# Reading an antibody interface on cerato-platanin

An aspartate in a surface loop of cerato-platanin, a protein from Sordariomycetes fungi, sat where both chains of an antibody Fv met the target. None of these antibodies was made or assayed; their structures and binding effects alike were predicted.

Target sequence: MKFSILPMIASAMAVSISYDPIYAADLSMGSVACSNGDHGLMAQYPTLGEVPGFPNVGGIPDIAGWDSPSCGTCWKVTIPNGNSIFIRGVDSGRGGFNVNPTAFTKLVGSTEAGRVDNVNYVQVDLSNCINGAN

Starting antibody: VH: EVQLVQSGAEVKKPGSSVKVSCKASGGSFRDDYISWVRQAPGQGLEWMGVIFIIFDTANYAQKFQGRVTITADESTSTAYMELSSLRSEDTAVYYCARRVYLNAEDRGIYWGQGTLVTVSS VL: NFMLTQPHSVSESPGKTVTISCTRSSGSIEDNGAQWYQQRPGSAPTTVIYENFFRHSGVPDRFSGSIDSSSNSASLTISGLKTEDEADYYCQSFDVKPYIYVFGGGTKLTVL

The predicted pose of the binder on its target:
Amino acid sequence: MKFSILPMIASAMAVSISYDPIYAADLSMGSVACSNGDHGLMAQYPTLGEVPGFPNVGGIPDIAGWDSPSCGTCWKVTIPNGNSIFIRGVDSGRGGFNVNPTAFTKLVGSTEAGRVDNVNYVQVDLSNCINGAN
Amino acid sequence: EVQLVQSGAEVKKPGSSVKVSCKASGGSFRDDYISWVRQAPGQGLEWMGVIFIIFDTANYAQKFQGRVTITADESTSTAYMELSSLRSEDTAVYYCARRVYLNAEDRGIYWGQGTLVTVSS
Amino acid sequence: NFMLTQPHSVSESPGKTVTISCTRSSGSIEDNGAQWYQQRPGSAPTTVIYENFFRHSGVPDRFSGSIDSSSNSASLTISGLKTEDEADYYCQSFDVKPYIYVFGGGTKLTVL
């Protein structure tokens, strides 16, 4: 009896990283997907600048909308040249990463490109986002 | 287009209060922040406080804590700043400033035309 | 609280380039953001730059914002100076705790 394991053809949608000036220190946490609810961050951190890991924050693919279980999770994002950064998720990335401009500049070197396609990403321990591993 | 129109100039006596209005048009009022900033004659800009309209919560500069109240009315898209216990040094032009975050097309910081408040005995 | 320090005045000739500095006394200016406002005499302020280097709608690309993290300062650079650029320029930055915005003292730009 032969067991064939079919390869999982994950049509991995190309995930990109971009930046958005909305992810500023003074942004109310009520304005992002990780606001209130069971998984929200607003009760502890009324503003984005208070979130441990700021400025390395933004929208992530795993946060589809309000009160996602992925709120506050930490992600290692690696671009094609091998540079990487740890991003803490606070908002929907609308299918990708959309991050604070300072974080994007650390990763990419400038904001001129606007976005970088084909990033690798993996969830990592929260300590990577909080203890300044960036 | 985002616009802010403030109420007209006021002359007040020391010890009284003033309430300045700031009517916003364009964009999504409830998603934005309204700050109040004043400028005394010949002086620089001084931040007074902000309201987060969707949460009806305000933060005030320590200098004005206890004297300033910032509110908003979503039904009229109007923010208000009330300053109590007026003194002559409160004579200034009072500006509202609207920070538009969520609407990418209109994103930025927009200023009202200013309201002169004169406090004289 | 923190302070933002600007030169009181700067001057330069039409067509030249000027840079106005804004130094923050404590806390990262890069992280907390820097805004730049223009105020012509008798007028309300208008926004030139927000969040370090983003130009406001309608602002010409000869205006640019930059950050020097080592000196904890922001700069507004105006190239190709025109006489209509003569104004007061204010920087502003934010702090999380206490929740506060602070303005610099302002810089009078004269275009000679």

Numbering ran sequentially along each chain, without an antibody scheme. That aspartate, target Asp26, formed a salt bridge with heavy-chain Arg99 and hydrogen bonds with Tyr101 of each antibody chain. Every variant was built from and compared with the working design, the best so far.

## The loop around target Asp26

Changing light-chain phenylalanine 94 to asparagine was predicted to destabilize the complex greatly. The CDR-L3 ring had rested against target Ala25 and Asp26, and the variant could not be placed reliably. A small polar amide probably supplied too little nonpolar surface.

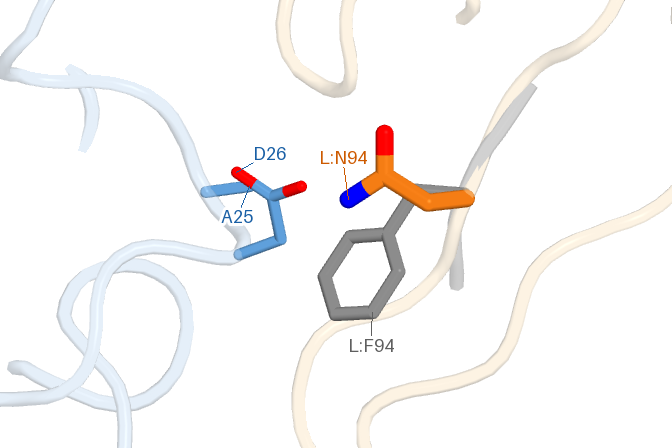
Light-chain phenylalanine 94 (gray) to asparagine (orange), overlaid on the earlier pose, with target Ala25 and Asp26 in blue. Each close-up shows one of several predicted models, with close polar atoms joined by dashes; the text goes by what most predictions agree on, which may be fewer bonds.

Heavy-chain tyrosine 33 to alanine came out far behind in the prediction. In CDR-H1, the tyrosine had lain against target Leu27 and Ser28, hydrogen-bonding to the latter's backbone. Alanine gave no dependable binding geometry, suggesting that a methyl group was too small here.

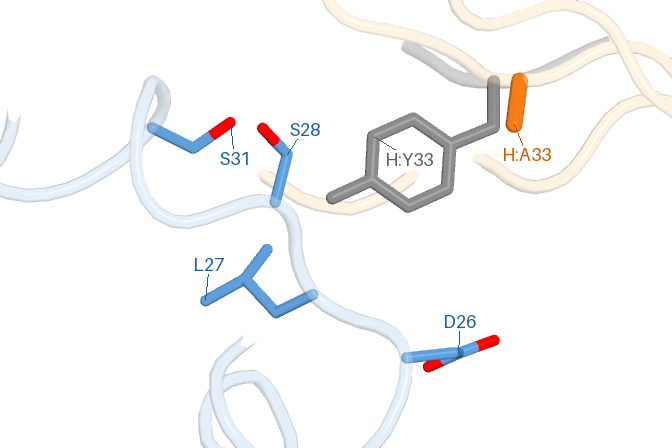
Heavy-chain tyrosine 33 to alanine, with target Asp26, Leu27, Ser28 and Ser31.

A variant combining light-chain glutamate 51 to asparagine and valine 96 to glutamine also fell far behind in the prediction. Glu51, in CDR-L2, had touched target Pro21 and Ala24 near the like-charged Asp26, while Val96, in CDR-L3, had met target Gly49 and Glu50. Any relief of repulsion was apparently outweighed, but no trustworthy structure emerged and neither substitution could be blamed alone.

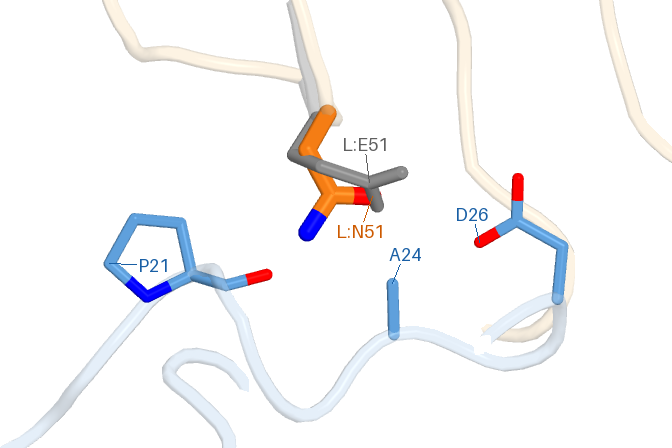
Light-chain glutamate 51 to asparagine, overlaid on the earlier pose, with target Pro21, Ala24 and Asp26.

## Between target Glu50 and Asp26

Light-chain tyrosine 99 to arginine was predicted to stabilize the complex and entered the working design. This CDR-L3 tyrosine had hydrogen-bonded to the target's Asp26 backbone and touched Thr47. Arginine lay along target Pro46 and Thr47 and took over the salt bridge to target Glu50 from light-chain Lys97. Its long, positive side chain may have been better placed for that pairing.

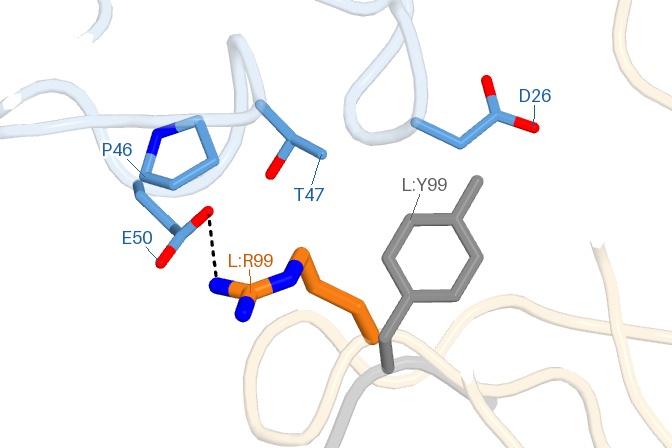
Light-chain tyrosine 99 to arginine, with target Asp26, Pro46, Thr47 and Glu50.

Together, light-chain phenylalanine 94 to histidine and tyrosine 101 to arginine came out far behind in the prediction. Both CDR-L3 rings had contacted target Asp26, the tyrosine also through a hydrogen bond. The variant found no convincing placement, perhaps because more polar side chains packed poorly there, although their effects could not be separated.

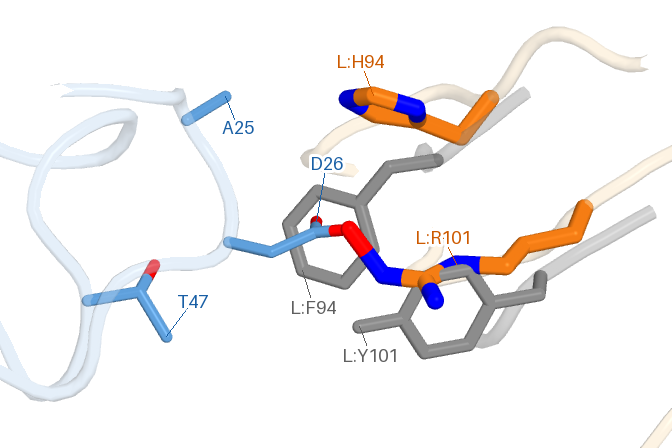
Light-chain phenylalanine 94 to histidine and tyrosine 101 to arginine, with target Ala25, Asp26 and Thr47.

Heavy-chain tyrosine 33 to serine, paired with heavy-chain tyrosine 101 to isoleucine, was predicted to destabilize the complex severely. Tyr33 had covered target Asp26 through Ser28; Tyr101, in CDR-H3, had touched target Ile22 and Leu27 and hydrogen-bonded to Asp26. Neither replacement held a steady contact. The antibody shifted, also losing contacts with target Gly30 and Thr47, which suggested that one or both tyrosines had helped anchor it.

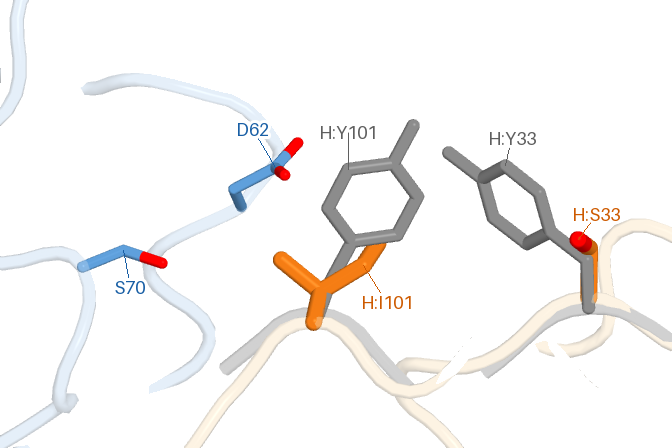
Heavy-chain tyrosine 33 to serine and tyrosine 101 to isoleucine, with the earlier antibody overlaid on the new pose beside target Asp62 and Ser70.

## Where the antibody chains meet

Heavy-chain phenylalanine 55 to leucine and light-chain phenylalanine 94 to leucine came out ahead in the prediction, and both were kept. Leu55, in CDR-H2, retained target Ser28 and Met42 but released Gly30; Leu94 retained target Asp26 but released Ala25. Heavy-chain Asp31 gained a hydrogen bond to target Ser31, and heavy-chain Phe52 and Tyr101 made new contacts with target Asp26, while light-chain Arg99 and Tyr101 lost packing. The smaller hydrophobic residues may have let the heavy chain settle closer, though neither earned the credit alone.

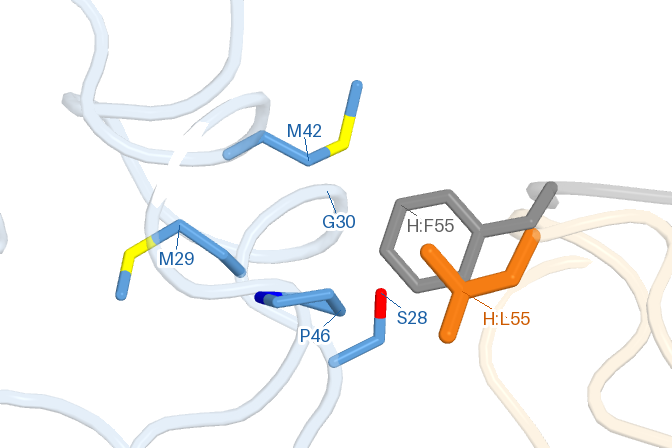
Heavy-chain phenylalanine 55 to leucine, with target Ser28, Gly30, Met42 and Pro46.

With light-chain tyrosine 101 to histidine, the variant came out behind in the prediction. The tyrosine's hydrogen bond to target Asp26 vanished, and histidine, probably too short, made no lasting contact. Extra packing between heavy-chain Tyr101 and that aspartate evidently did not compensate.

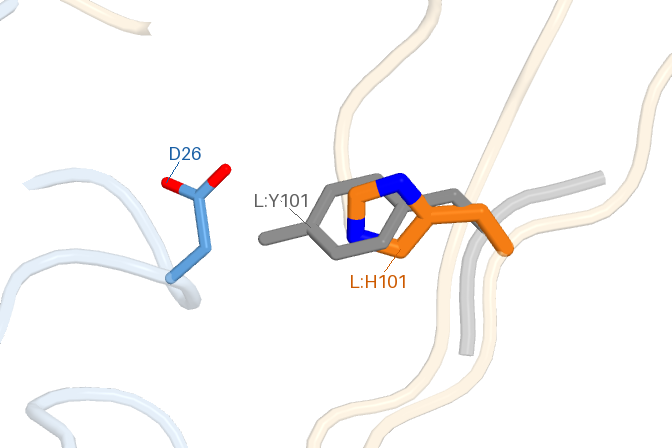
Light-chain tyrosine 101 to histidine, with target Asp26.

Heavy-chain tyrosine 33 to isoleucine was predicted to stabilize the complex and was carried forward. By then, the tyrosine both touched and hydrogen-bonded to target Asp26. Isoleucine kept only the packing, and heavy-chain Tyr101 lost its bond to the aspartate's backbone, so the contacts did not explain the gain. Read alongside alanine and serine, the result suggested that nonpolar bulk mattered more than a hydroxyl.

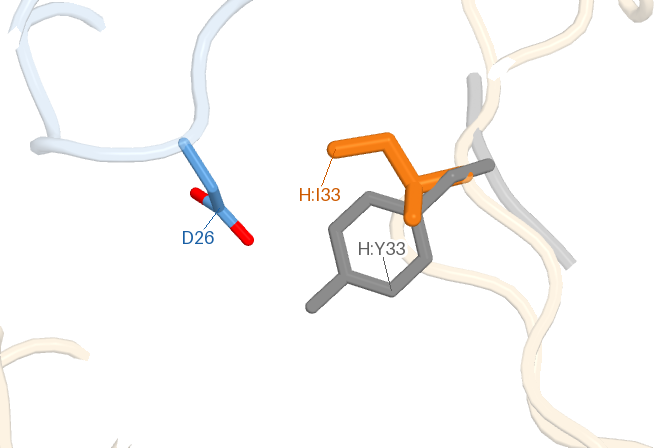
Heavy-chain tyrosine 33 to isoleucine, with target Asp26.

## The flanks at target Gly30 and Ala25

Heavy-chain isoleucine 54 to methionine left predicted stability about the same and was not adopted. Both hydrophobic side chains reached from CDR-H2 to target Gly30, so extra length seemed to add nothing.

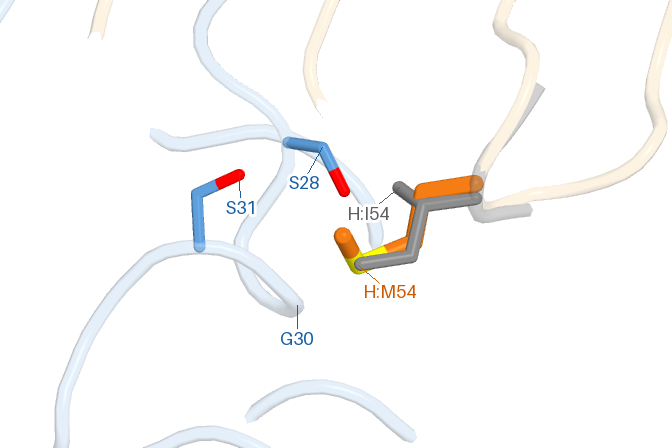
Heavy-chain isoleucine 54 to methionine, with target Ser28, Gly30 and Ser31.

The prediction put light-chain leucine 94 to asparagine behind the working design. Leucine had pressed against target Asp26, whereas asparagine only grazed it. Because the two are similar in size, this pointed to a preference for nonpolar character.

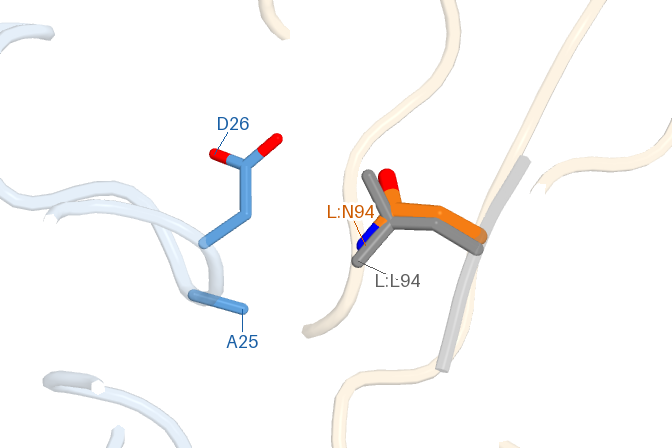
Light-chain leucine 94 to asparagine, with target Ala25 and Asp26.

Light-chain glutamate 30 to aspartate, together with light-chain valine 96 to threonine, was predicted to destabilize the complex. In CDR-L1, the shorter acid scarcely reached target Thr102, against which glutamate had rested. Threonine kept valine's contacts with target Ala25 and Gly49 but lost Asp26, against which light-chain Tyr101 now packed. Either loss could have been responsible.

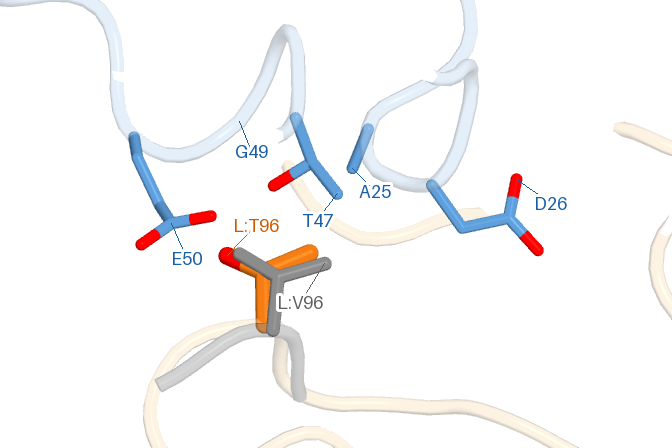
Light-chain valine 96 to threonine, with target Ala25, Asp26 and Gly49.

Heavy-chain isoleucine 54 to valine came out roughly level in the prediction, so isoleucine stayed. Valine still met target Gly30, suggesting that this contact tolerated modest changes in size.

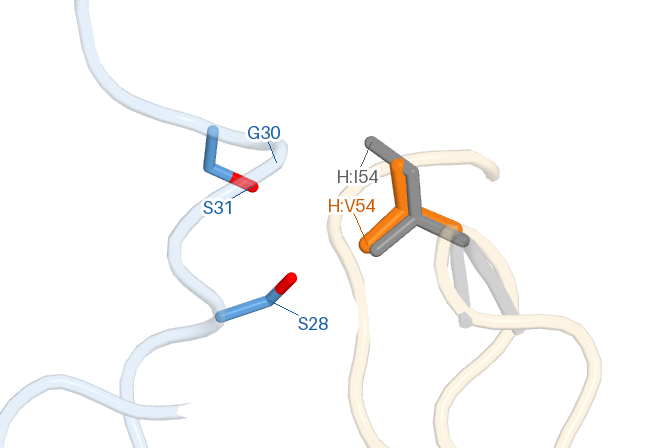
Heavy-chain isoleucine 54 to valine, with target Ser28, Gly30 and Ser31.

Combining light-chain asparagine 32 to phenylalanine and lysine 97 to arginine made little predicted difference, and neither was kept. Phenylalanine, in CDR-L1, firmed up a glancing contact with target Ala25; arginine, in CDR-L3, turned one with target Glu50 into packing and a salt bridge. Light-chain Val96 lost touch with target Asp26, possibly offsetting those gains.

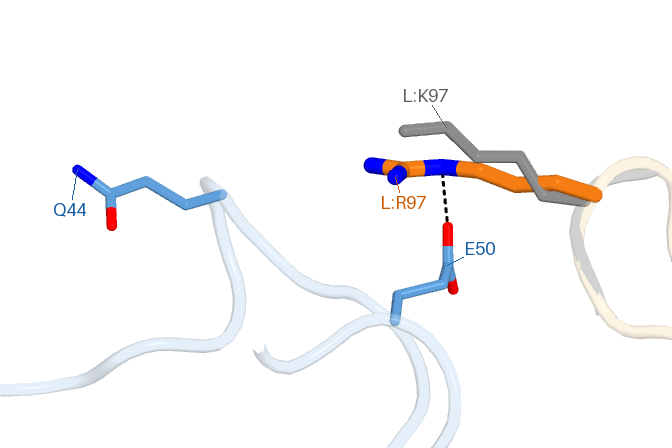
Light-chain lysine 97 to arginine, with target Gln44 and Glu50.

## The whole interface

The best design came out far ahead of the start in the prediction, with a confidently modelled interface. It carried heavy-chain tyrosine 33 to isoleucine and phenylalanine 55 to leucine, plus light-chain phenylalanine 94 to leucine and tyrosine 99 to arginine.

Final antibody: VH: EVQLVQSGAEVKKPGSSVKVSCKASGGSFRDDIISWVRQAPGQGLEWMGVIFIILDTANYAQKFQGRVTITADESTSTAYMELSSLRSEDTAVYYCARRVYLNAEDRGIYWGQGTLVTVSS VL: NFMLTQPHSVSESPGKTVTISCTRSSGSIEDNGAQWYQQRPGSAPTTVIYENFFRHSGVPDRFSGSIDSSSNSASLTISGLKTEDEADYYCQSLDVKPRIYVFGGGTKLTVL

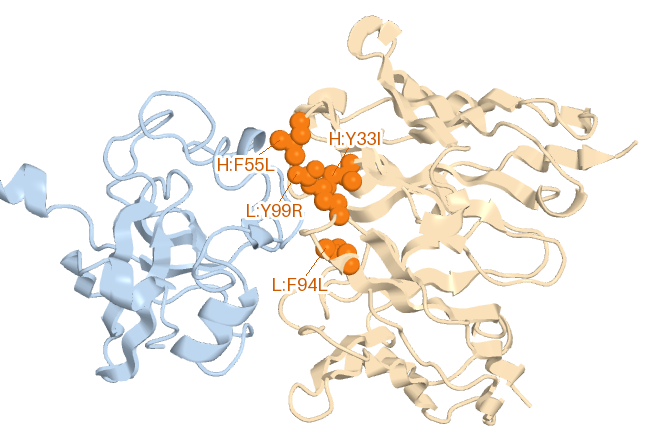
The final complex, with the target pale blue, the antibody pale orange and the substituted side chains as orange spheres.

The predictions favored surrounding target Asp26 with polar partners, namely heavy-chain Arg99 and both Tyr101 residues, backed by nonpolar bulk at heavy-chain 33 and light-chain 94, and possibly light-chain 96. Farther out, they favored arginine over tyrosine at light-chain 99 and accepted leucine at heavy-chain 55 and several hydrophobic residues at heavy-chain 54. Light-chain Tyr50 and Phe54 against target Pro21, and heavy-chain Arg107 paired with target Asp20, persisted but were never varied. The substitutions to avoid, on these predictions, were small residues at heavy-chain 33, polar ones at light-chain 94, and those that cost either Tyr101 position its hydrogen bond to the target aspartate's side chain.